User: The target is a bacterial DUF5666 domain-containing protein.

Target sequence: MNGSTPSLLAALTLAVGVSACTPTPPPAPPPGAQPAGEDAVKIQGQLTTEGVECQALRAEDGTLYTLLGDLAGLKAGERVIVEGTPVQISICQQGTTIQVQQITRRPPGD

Starting binder: GEEELERLIDQIVRFAVRIIRRRVKSRRQLRRAIRFFRRRVRRFVRRRPRFFRNLVRYLRSLSEEEREELLRNIARQFYYKFERAFRRFLRENQ

Co-folded model of the target and the binder:
């Protein structure tokens, strides 16, 4: 009465080193969060009235941004160049929010 | 709840005081400026309760150092959002 079990090929399963536990992922950011730690960006576009909470900027590539900071008195309708950094978590809740470092008007016909 | 949003508002205002203090000339003006800023932050937060309740949950998941940095950043965002109205308020209430 032998427990002659079939030979186990279990040794091959020890190559499961690729199944090592991954580190616990970080918590998901809240809705409307922006990417963290990005360098300053430069965006050309037009200020628009699309913004609900913050001034909107429609970039030339069609991307919607929202702006926080000193806008130097520039308003919707103006063509501008904005330099600033993306905000990780934004109160604007719309588009990608940029903390403005510099904004200048770009006149037509440049 | 409402209490957790009020605590969040108080935290945001506390960090914003550091910015506001640099823009006022007296303690009386400081008190009025803080009251003005708090009123605007509260109105904004209460109109977006889902977003700010989510923010509270996210803040709880952070270390103390990370939480303070995020709150400081949020306070700065509110300061810039209301800066034009705040400057007008200071001119009219000197």
């Amino acid at each position: 009465m032998n427990g002659s079990t079939p030979s186990l090929l279990a040794a091959l399963t020890l190559a499961v080193g690729v199944s090592a536990c991954t580190p616990t992922p970080p918590p998901a950011p809240p809705p409307g969060a922006q990417p963290a730690g990005e360098d300053a960006v430069k965006i050309q576009g037009q200020l628009t009235t699309e913004g609900v909470e913050c001034q909107a900027l429609r970039a030339e590539d069609g991307t919607l941004y929202t702006l926080l900071g000193d806008l130097a008195g520039l308003k919707a309708g103006e063509r501008v160049i904005v330099e600033g950094t993306p905000v990780q978590i934004s109160i604007c809740q719309q588009g990608t929010t940029i903390q403005v470092q510099q904004i200048t008007r770009r006149p037509p016909g440049d | 709840g409402e209490e957790e949003l009020e605590r969040l508002i108080d935290q945001i205002v506390r960090f914003a005081v550091r910015i506001i203090r640099r823009r006022v000339k007296s303690r009386r003006q400081l008190r009025r400026a803080i009251r003005f800023f708090r009123r605007r932050v509260r109105r904004f937060v209460r109109r977006r309760p889902r977003f700010f309740r989510n923010l509270v949950r996210y803040l709880r998941s952070l270390s103390e150092e990370e939480r303070e940095e995020l709150l400081r950043n949020i306070a700065r965002q509110f300061y810039y959002k209301f800066e034009r109205a705040f400057r007008r308020f200071l001119r009219e209430n000197q």

All structures and binding outcomes here are computed estimates, not measurements.

True or false: with F51L and Y58A, the binder no longer binds as well as the starting design.

Model: True, predicted binding is far weaker. In the binder's third helix, Leu51 keeps Phe51's contact with target Gln93, but Ala58 loses Tyr58's packing on target Pro29, Pro30 and Ile89. The binder shifts, and its Ile74 leaves target Ile91. A methyl group probably cannot replace the ring's broad surface.

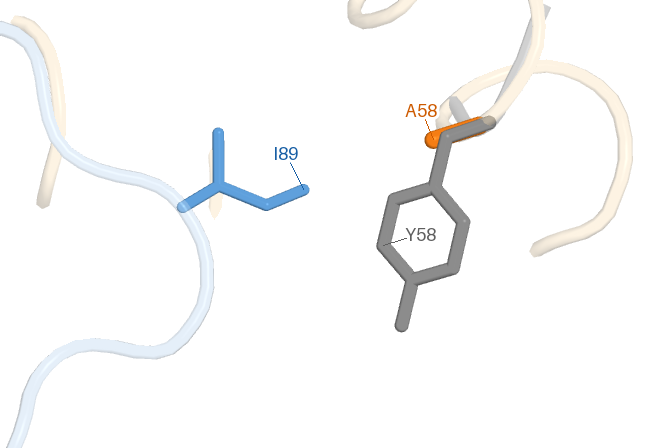
Y58A near target Ile89, with old side chains gray, new ones orange and target residues blue. Throughout, dashed lines are the polar contacts of just the one model drawn; only those that persist from model to model count as bonds in the text.

User: Do R48N and N54A improve complementarity with the target?

Model: Yes, predicted binding improves, and this becomes the running best. In a binder loop, Asn48 trades Arg48's salt bridge with target Glu53 for hydrogen bonds to Glu53 and Gln93. Binder Arg47 takes over the bridge, and Phe51 gains packing on target Ile91. Ala54 gives up Asn54's contact with target Pro31. The polar rearrangement may explain the gain, though neither swap is tested alone.

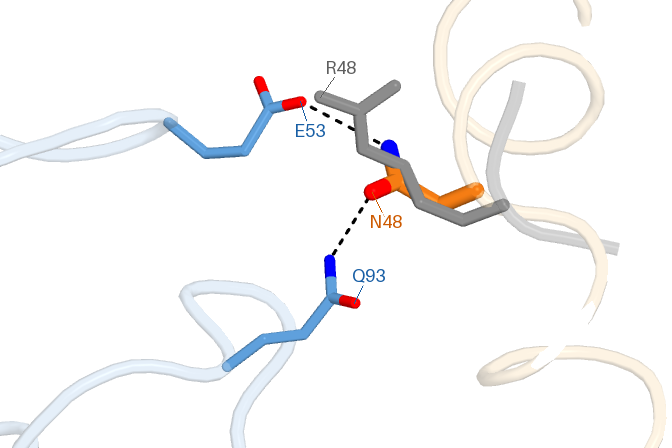
R48N with target Glu53 and Gln93.

User: I need a binder at least as good as the running best. Does F44E with F51L clear that bar?

Model: No, it is predicted to fall far short. Phe44, in the binder's second helix, packs on target Glu53 and Ile91. Glu44 instead puts a negative charge beside Glu53, which likely repels it. Leu51 reaches target Pro31 and keeps Gln93, but loses Ser90 and Ile91.

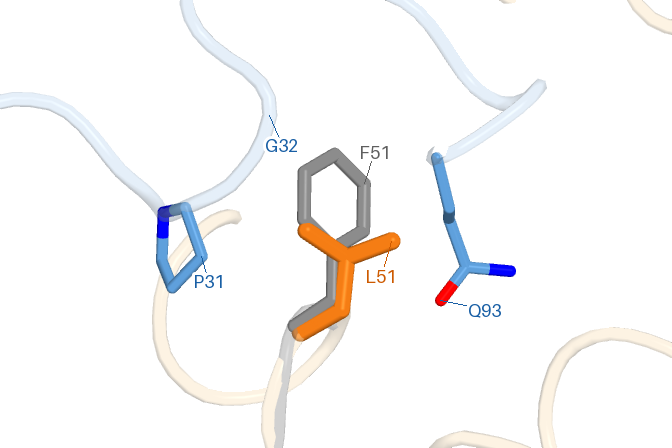
F51L with target Pro31, Gly32 and Gln93.

User: Characterise the outcome of F44M with F51V.

Model: Impaired binding, as modelled. Met44 preserves the packing on target Glu53 and Ile91, while the short Val51 keeps only Gln93. Binder Asn48 also stops packing on Gln93. The contacts suggest that the missing ring at 51 is the greater cost.

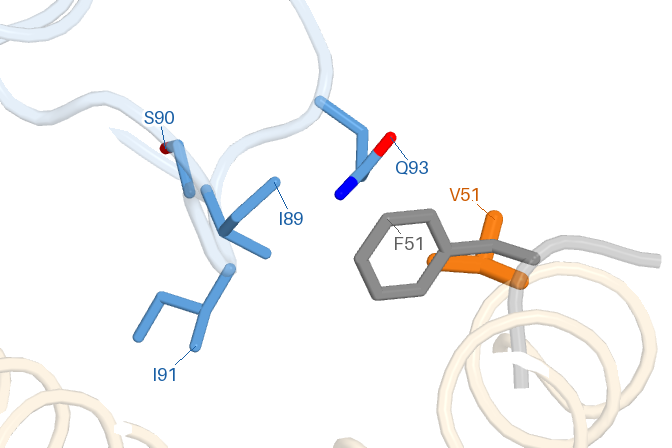
F51V with target Ile89, Ser90, Ile91 and Gln93.

User: Does the variant with I74V and Q77Y retain less affinity than the running best?

Model: Yes, far less is predicted. In the binder's fourth helix, the shorter Val74 loses target Ile91. Gln77's amide hydrogen-bonds to the backbone of target Ile89 and Ile91, whereas Tyr77 bonds to Glu53 and packs on Glu53, Cys54 and Ile91. The binder shifts, losing its Phe44 contacts and Arg47 salt bridge. Those backbone bonds probably help hold it in register.

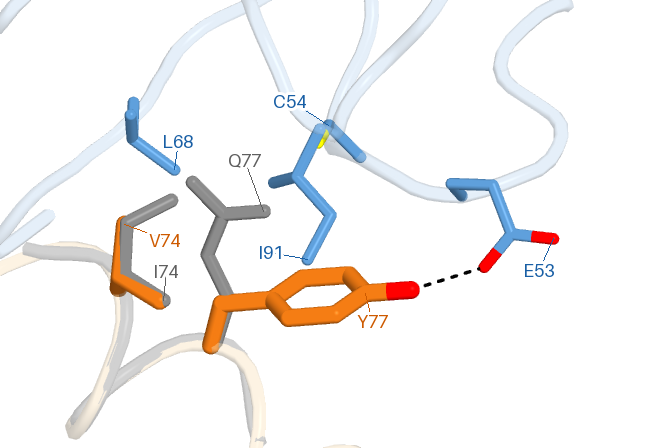
Q77Y and I74V with target Glu53, Cys54, Leu68 and Ile91.

User: Verdict on F51Y with F78Q?

Model: Strongly detrimental in the prediction, with no reliable bound arrangement to read contacts from. In the running best, both phenylalanines rest on target Ile91, Phe78 from the fourth helix. Adding polar groups around that hydrophobic side chain plausibly undermines the site.

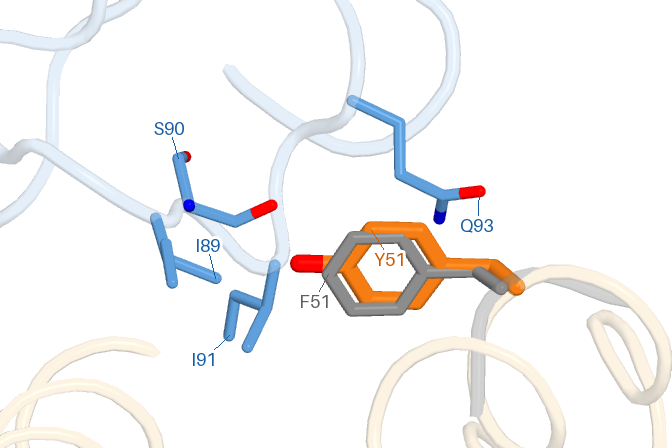
F51Y laid onto the earlier pose, with target Ile89, Ser90, Ile91 and Gln93.

User: True or false: with F44R and R47M, the binder no longer binds as well as the running best.

Model: True, it is expected to bind less well. Arg44 forms a salt bridge with target Glu53 and hydrogen-bonds to Gln93 and the Ile91 backbone. But Phe44's packing on Ile91 goes, Met47 cannot keep Arg47's bridge, and binder Phe51 leaves Ile91 too. The new polar bonds apparently do not repay these losses.

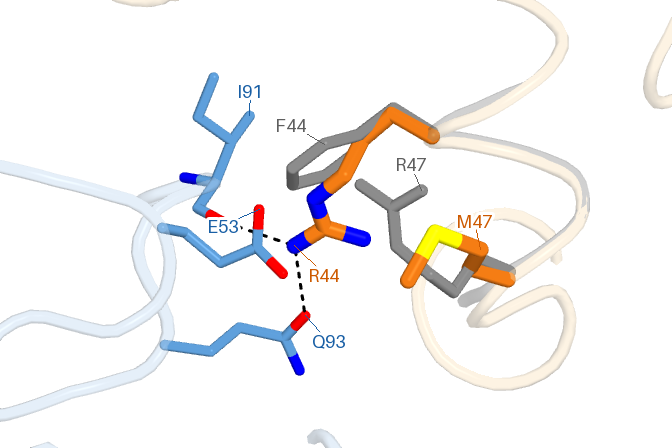
F44R and R47M with target Glu53, Ile91 and Gln93.

User: Do F51H and F52I improve complementarity?

Model: No, modelled binding worsens. His51 hydrogen-bonds to the target's Ser90 backbone and keeps Gln93, but gives up Ile91. Ile52 loses Phe52's faint contact with Ile91, and binder Ile74 leaves it as well. A hydrogen bond seems a poor exchange for that nonpolar cover.

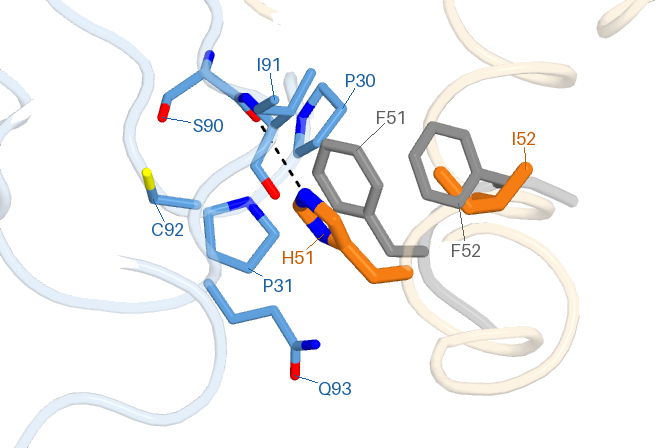
F51H and F52I with target Pro30, Pro31, Ser90, Ile91, Cys92 and Gln93.

User: Does N48L with F51Y at least match the running best?

Model: No, it falls short in the prediction. Leu48 packs on target Gln93 but cannot make Asn48's hydrogen bonds to Glu53 and Gln93. Tyr51 packs on target Pro30, Pro31 and Gln93 and bonds to the Ser90 backbone, yet loses Ile91. Either loss could be responsible.

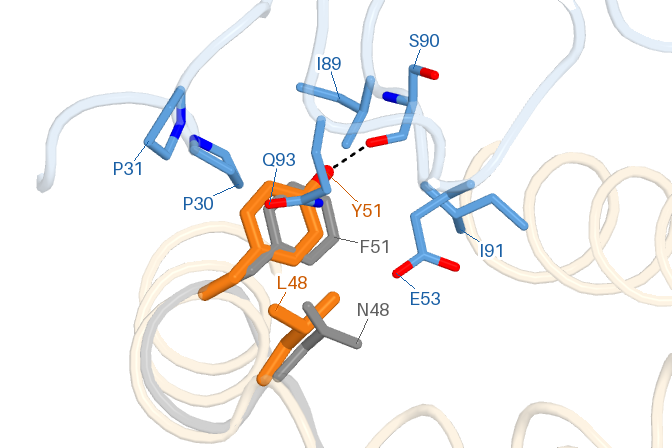
F51Y and N48L with target Pro30, Pro31, Glu53, Ile89, Ser90, Ile91 and Gln93.

User: Characterise the outcome of F52W with Y80H.

Model: Severely impaired predicted binding. Trp52 packs on target Ile91, which Phe52 only grazes, but binder Phe51 loses Ile91 and Asn48 loses its hydrogen bond to target Glu53. In the fourth helix, His80 lacks Tyr80's contacts with target Gly69 and Gln99. The bulky tryptophan may crowd its neighbours, though this pair cannot separate the two effects.

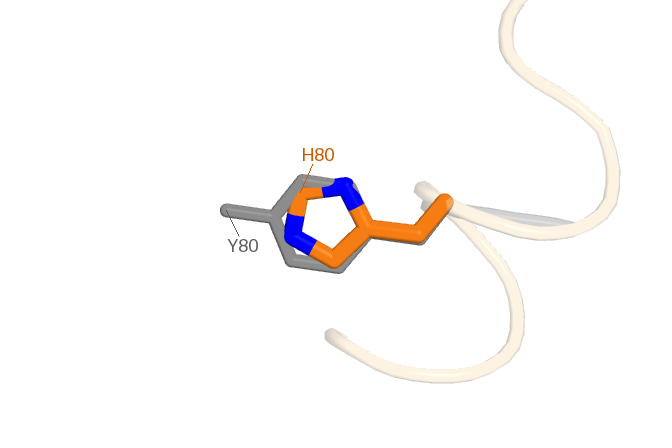
Y80H, with no target residue close enough to be drawn.

User: Does the variant with F51V and F78R retain less affinity?

Model: Yes, much less is expected, and the model finds no convincing placement. Both swaps remove rings from target Ile91, and Arg78 brings a charge to a nonpolar contact, where burying it would probably be costly.

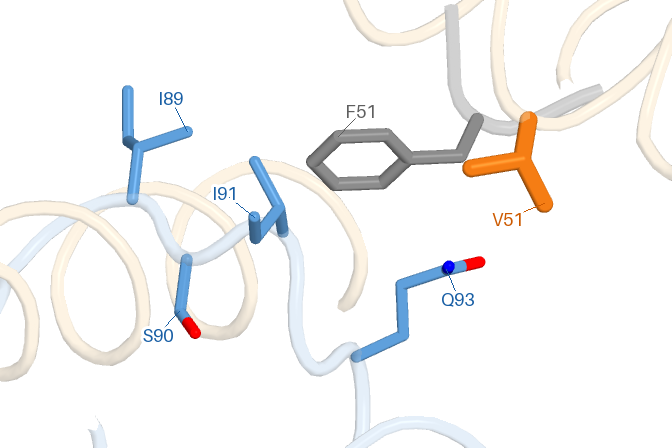
F51V laid onto the earlier pose, with target Ile89, Ser90, Ile91 and Gln93.

User: Verdict on F51V with Y58R?

Model: Highly detrimental, as computed. Val51 again keeps only target Gln93, and the binder shifts. Arg58 still packs on target Ile89, as Tyr58 does, so a flexible chain may reach that residue without steadying the pose as a ring would.

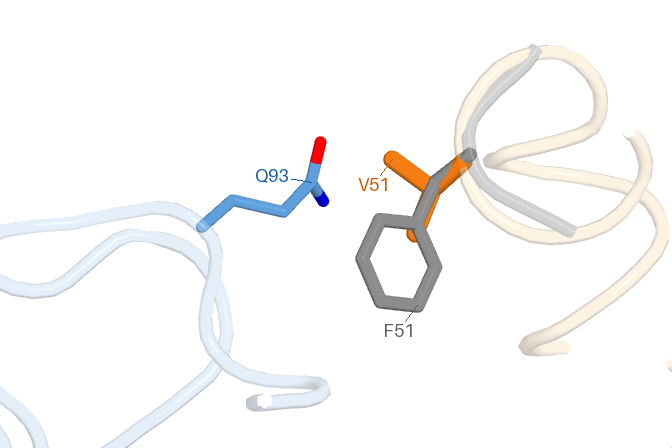
F51V with target Gln93.

User: True or false: with Y80H and R84N, the binder no longer binds as well as the running best.

Model: False; it is predicted to bind better and becomes the running best. His80 keeps Tyr80's packing on target Gly69 and Gln99, while neither Arg84 nor Asn84, a helical turn away, makes steady target contact. These contacts don't explain the gain. Histidine is evidently tolerated here, which points toward Trp52 as the trouble in round 10.

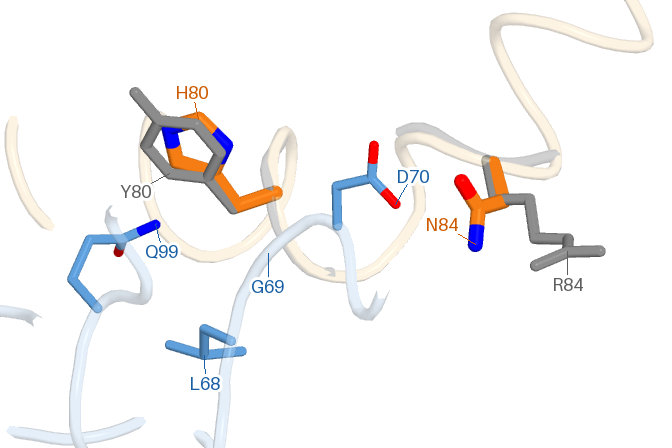
Y80H and R84N with target Leu68, Gly69, Asp70 and Gln99.

User: Do R7E and E83I improve complementarity?

Model: Yes, computed binding improves, and both swaps join the running best. In the fourth helix, Glu83 only brushes target Asp70, whereas Ile83 packs against it. Replacing an acid near another acid plausibly relieves repulsion. Position 7, in the first helix, has no steady target contact either way, though an indirect effect remains possible.

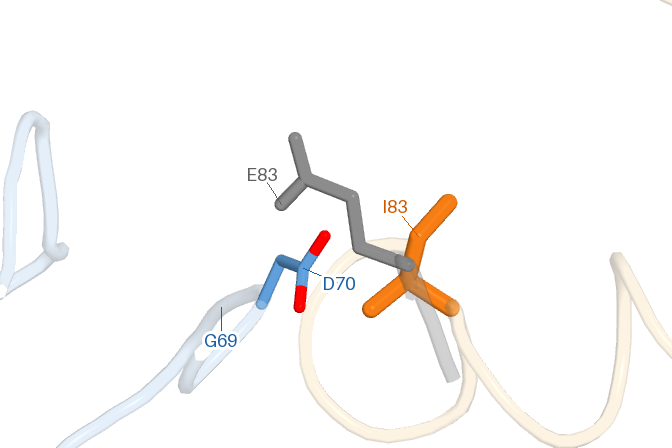
E83I with target Gly69 and Asp70.

User: Does Y58V with N73W meet the bar set by the running best?

Model: No, the prediction puts it far below. Trp73, in the fourth helix, packs on target Val87 and Ile89, which Asn73 scarcely reaches. But Val58 exchanges Tyr58's contacts with target Pro29, Pro30 and Ile89 for Ala15 and Val16. The binder shifts, and its Leu70 leaves Ile89. A shift accompanies every replacement of Tyr58, suggesting that this ring helps set the pose.

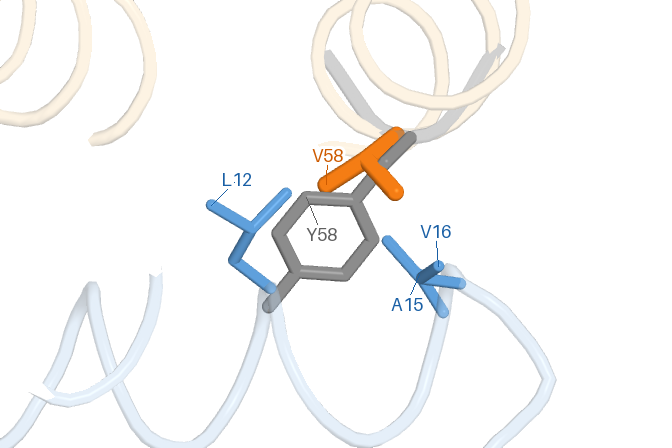
Y58V with target Leu12, Ala15 and Val16.

User: Characterise the outcome of A54P with F78K.

Model: Greatly impaired binding is predicted, with no dependable pose. In the running best, Ala54 rests on target Pro30 and Phe78 on target Ile91. Proline may distort the third helix, while lysine, like glutamine and arginine before it, probably suits the nonpolar site at 78 poorly.

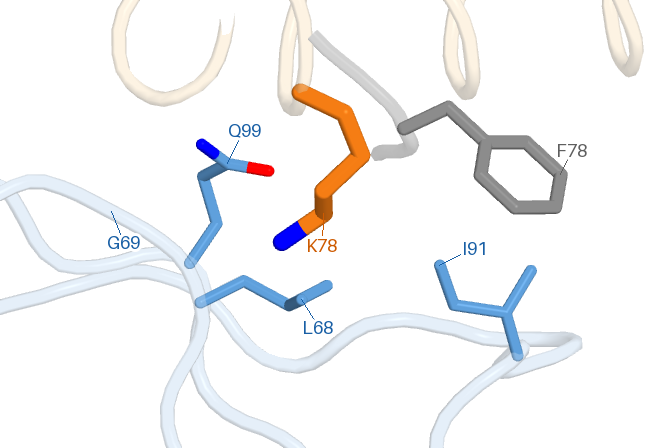
F78K laid onto the earlier pose, with target Leu68, Gly69, Ile91 and Gln99.

User: Does the variant with K81N and R87Y retain less affinity?

Model: Yes, it is modelled to retain less. In the fourth helix, Lys81 hydrogen-bonds to the target's Glu53 backbone and packs on Leu68 and Ile91, but the shorter Asn81 keeps only Leu68. Tyr87 replaces Arg87's salt bridge to target Asp70 with a glancing contact. Binder His80 also loses a backbone hydrogen bond to target Gly69. Reach and positive charge both seem useful here.

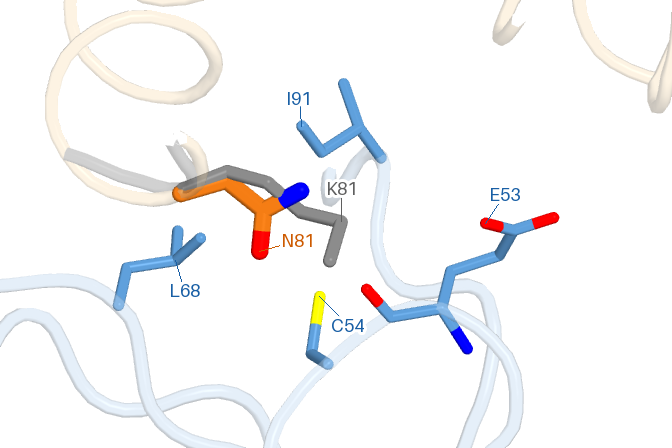
K81N with target Glu53, Cys54, Leu68 and Ile91.

User: Which design is best overall?

Model: The one from round 14, carrying R7E, R48N, N54A, Y80H, E83I and R84N. Its modelled interface is confident, and it is predicted to bind far better than the starting design.

Final binder: GEEELEELIDQIVRFAVRIIRRRVKSRRQLRRAIRFFRRRVRRFVRRNPRFFRALVRYLRSLSEEEREELLRNIARQFYHKFINAFRRFLRENQ

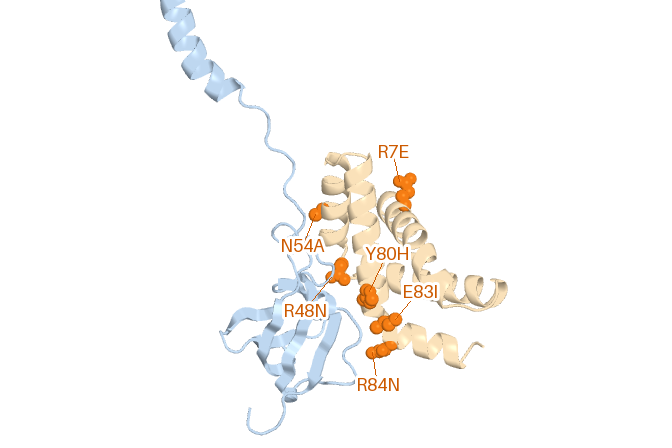
The final complex, with the target pale blue, the binder pale orange and side chains that differ from the start as orange spheres.

User: What does this target want from a binder?

Model: The predictions favor hydrophobic cover around the target's Ile91 loop, supplied by binder Phe44, Phe51, Phe52, Ile74 and Phe78. They also favor Tyr58 against target Pro29, Pro30 and Ile89, and Gln77's amide bonding to the backbone of target Ile89 and Ile91.

Around that core, they favor binder Arg47 paired with target Glu53, Asn48 bonding to Glu53 and Gln93, and a long Lys81 reaching the Glu53 backbone. Binder His80 fits against target Leu68, Gly69 and Gln99, while uncharged Ile83 and positive Arg87 suit target Asp70.

They disfavor acids beside target Glu53 or Asp70, polar or charged residues at binder position 78, replacing Phe51 or Tyr58, and probably extra bulk at 52. Because every swap comes paired, these individual preferences are inferences, but new contacts repeatedly fail to compensate for lost packing on target Ile91.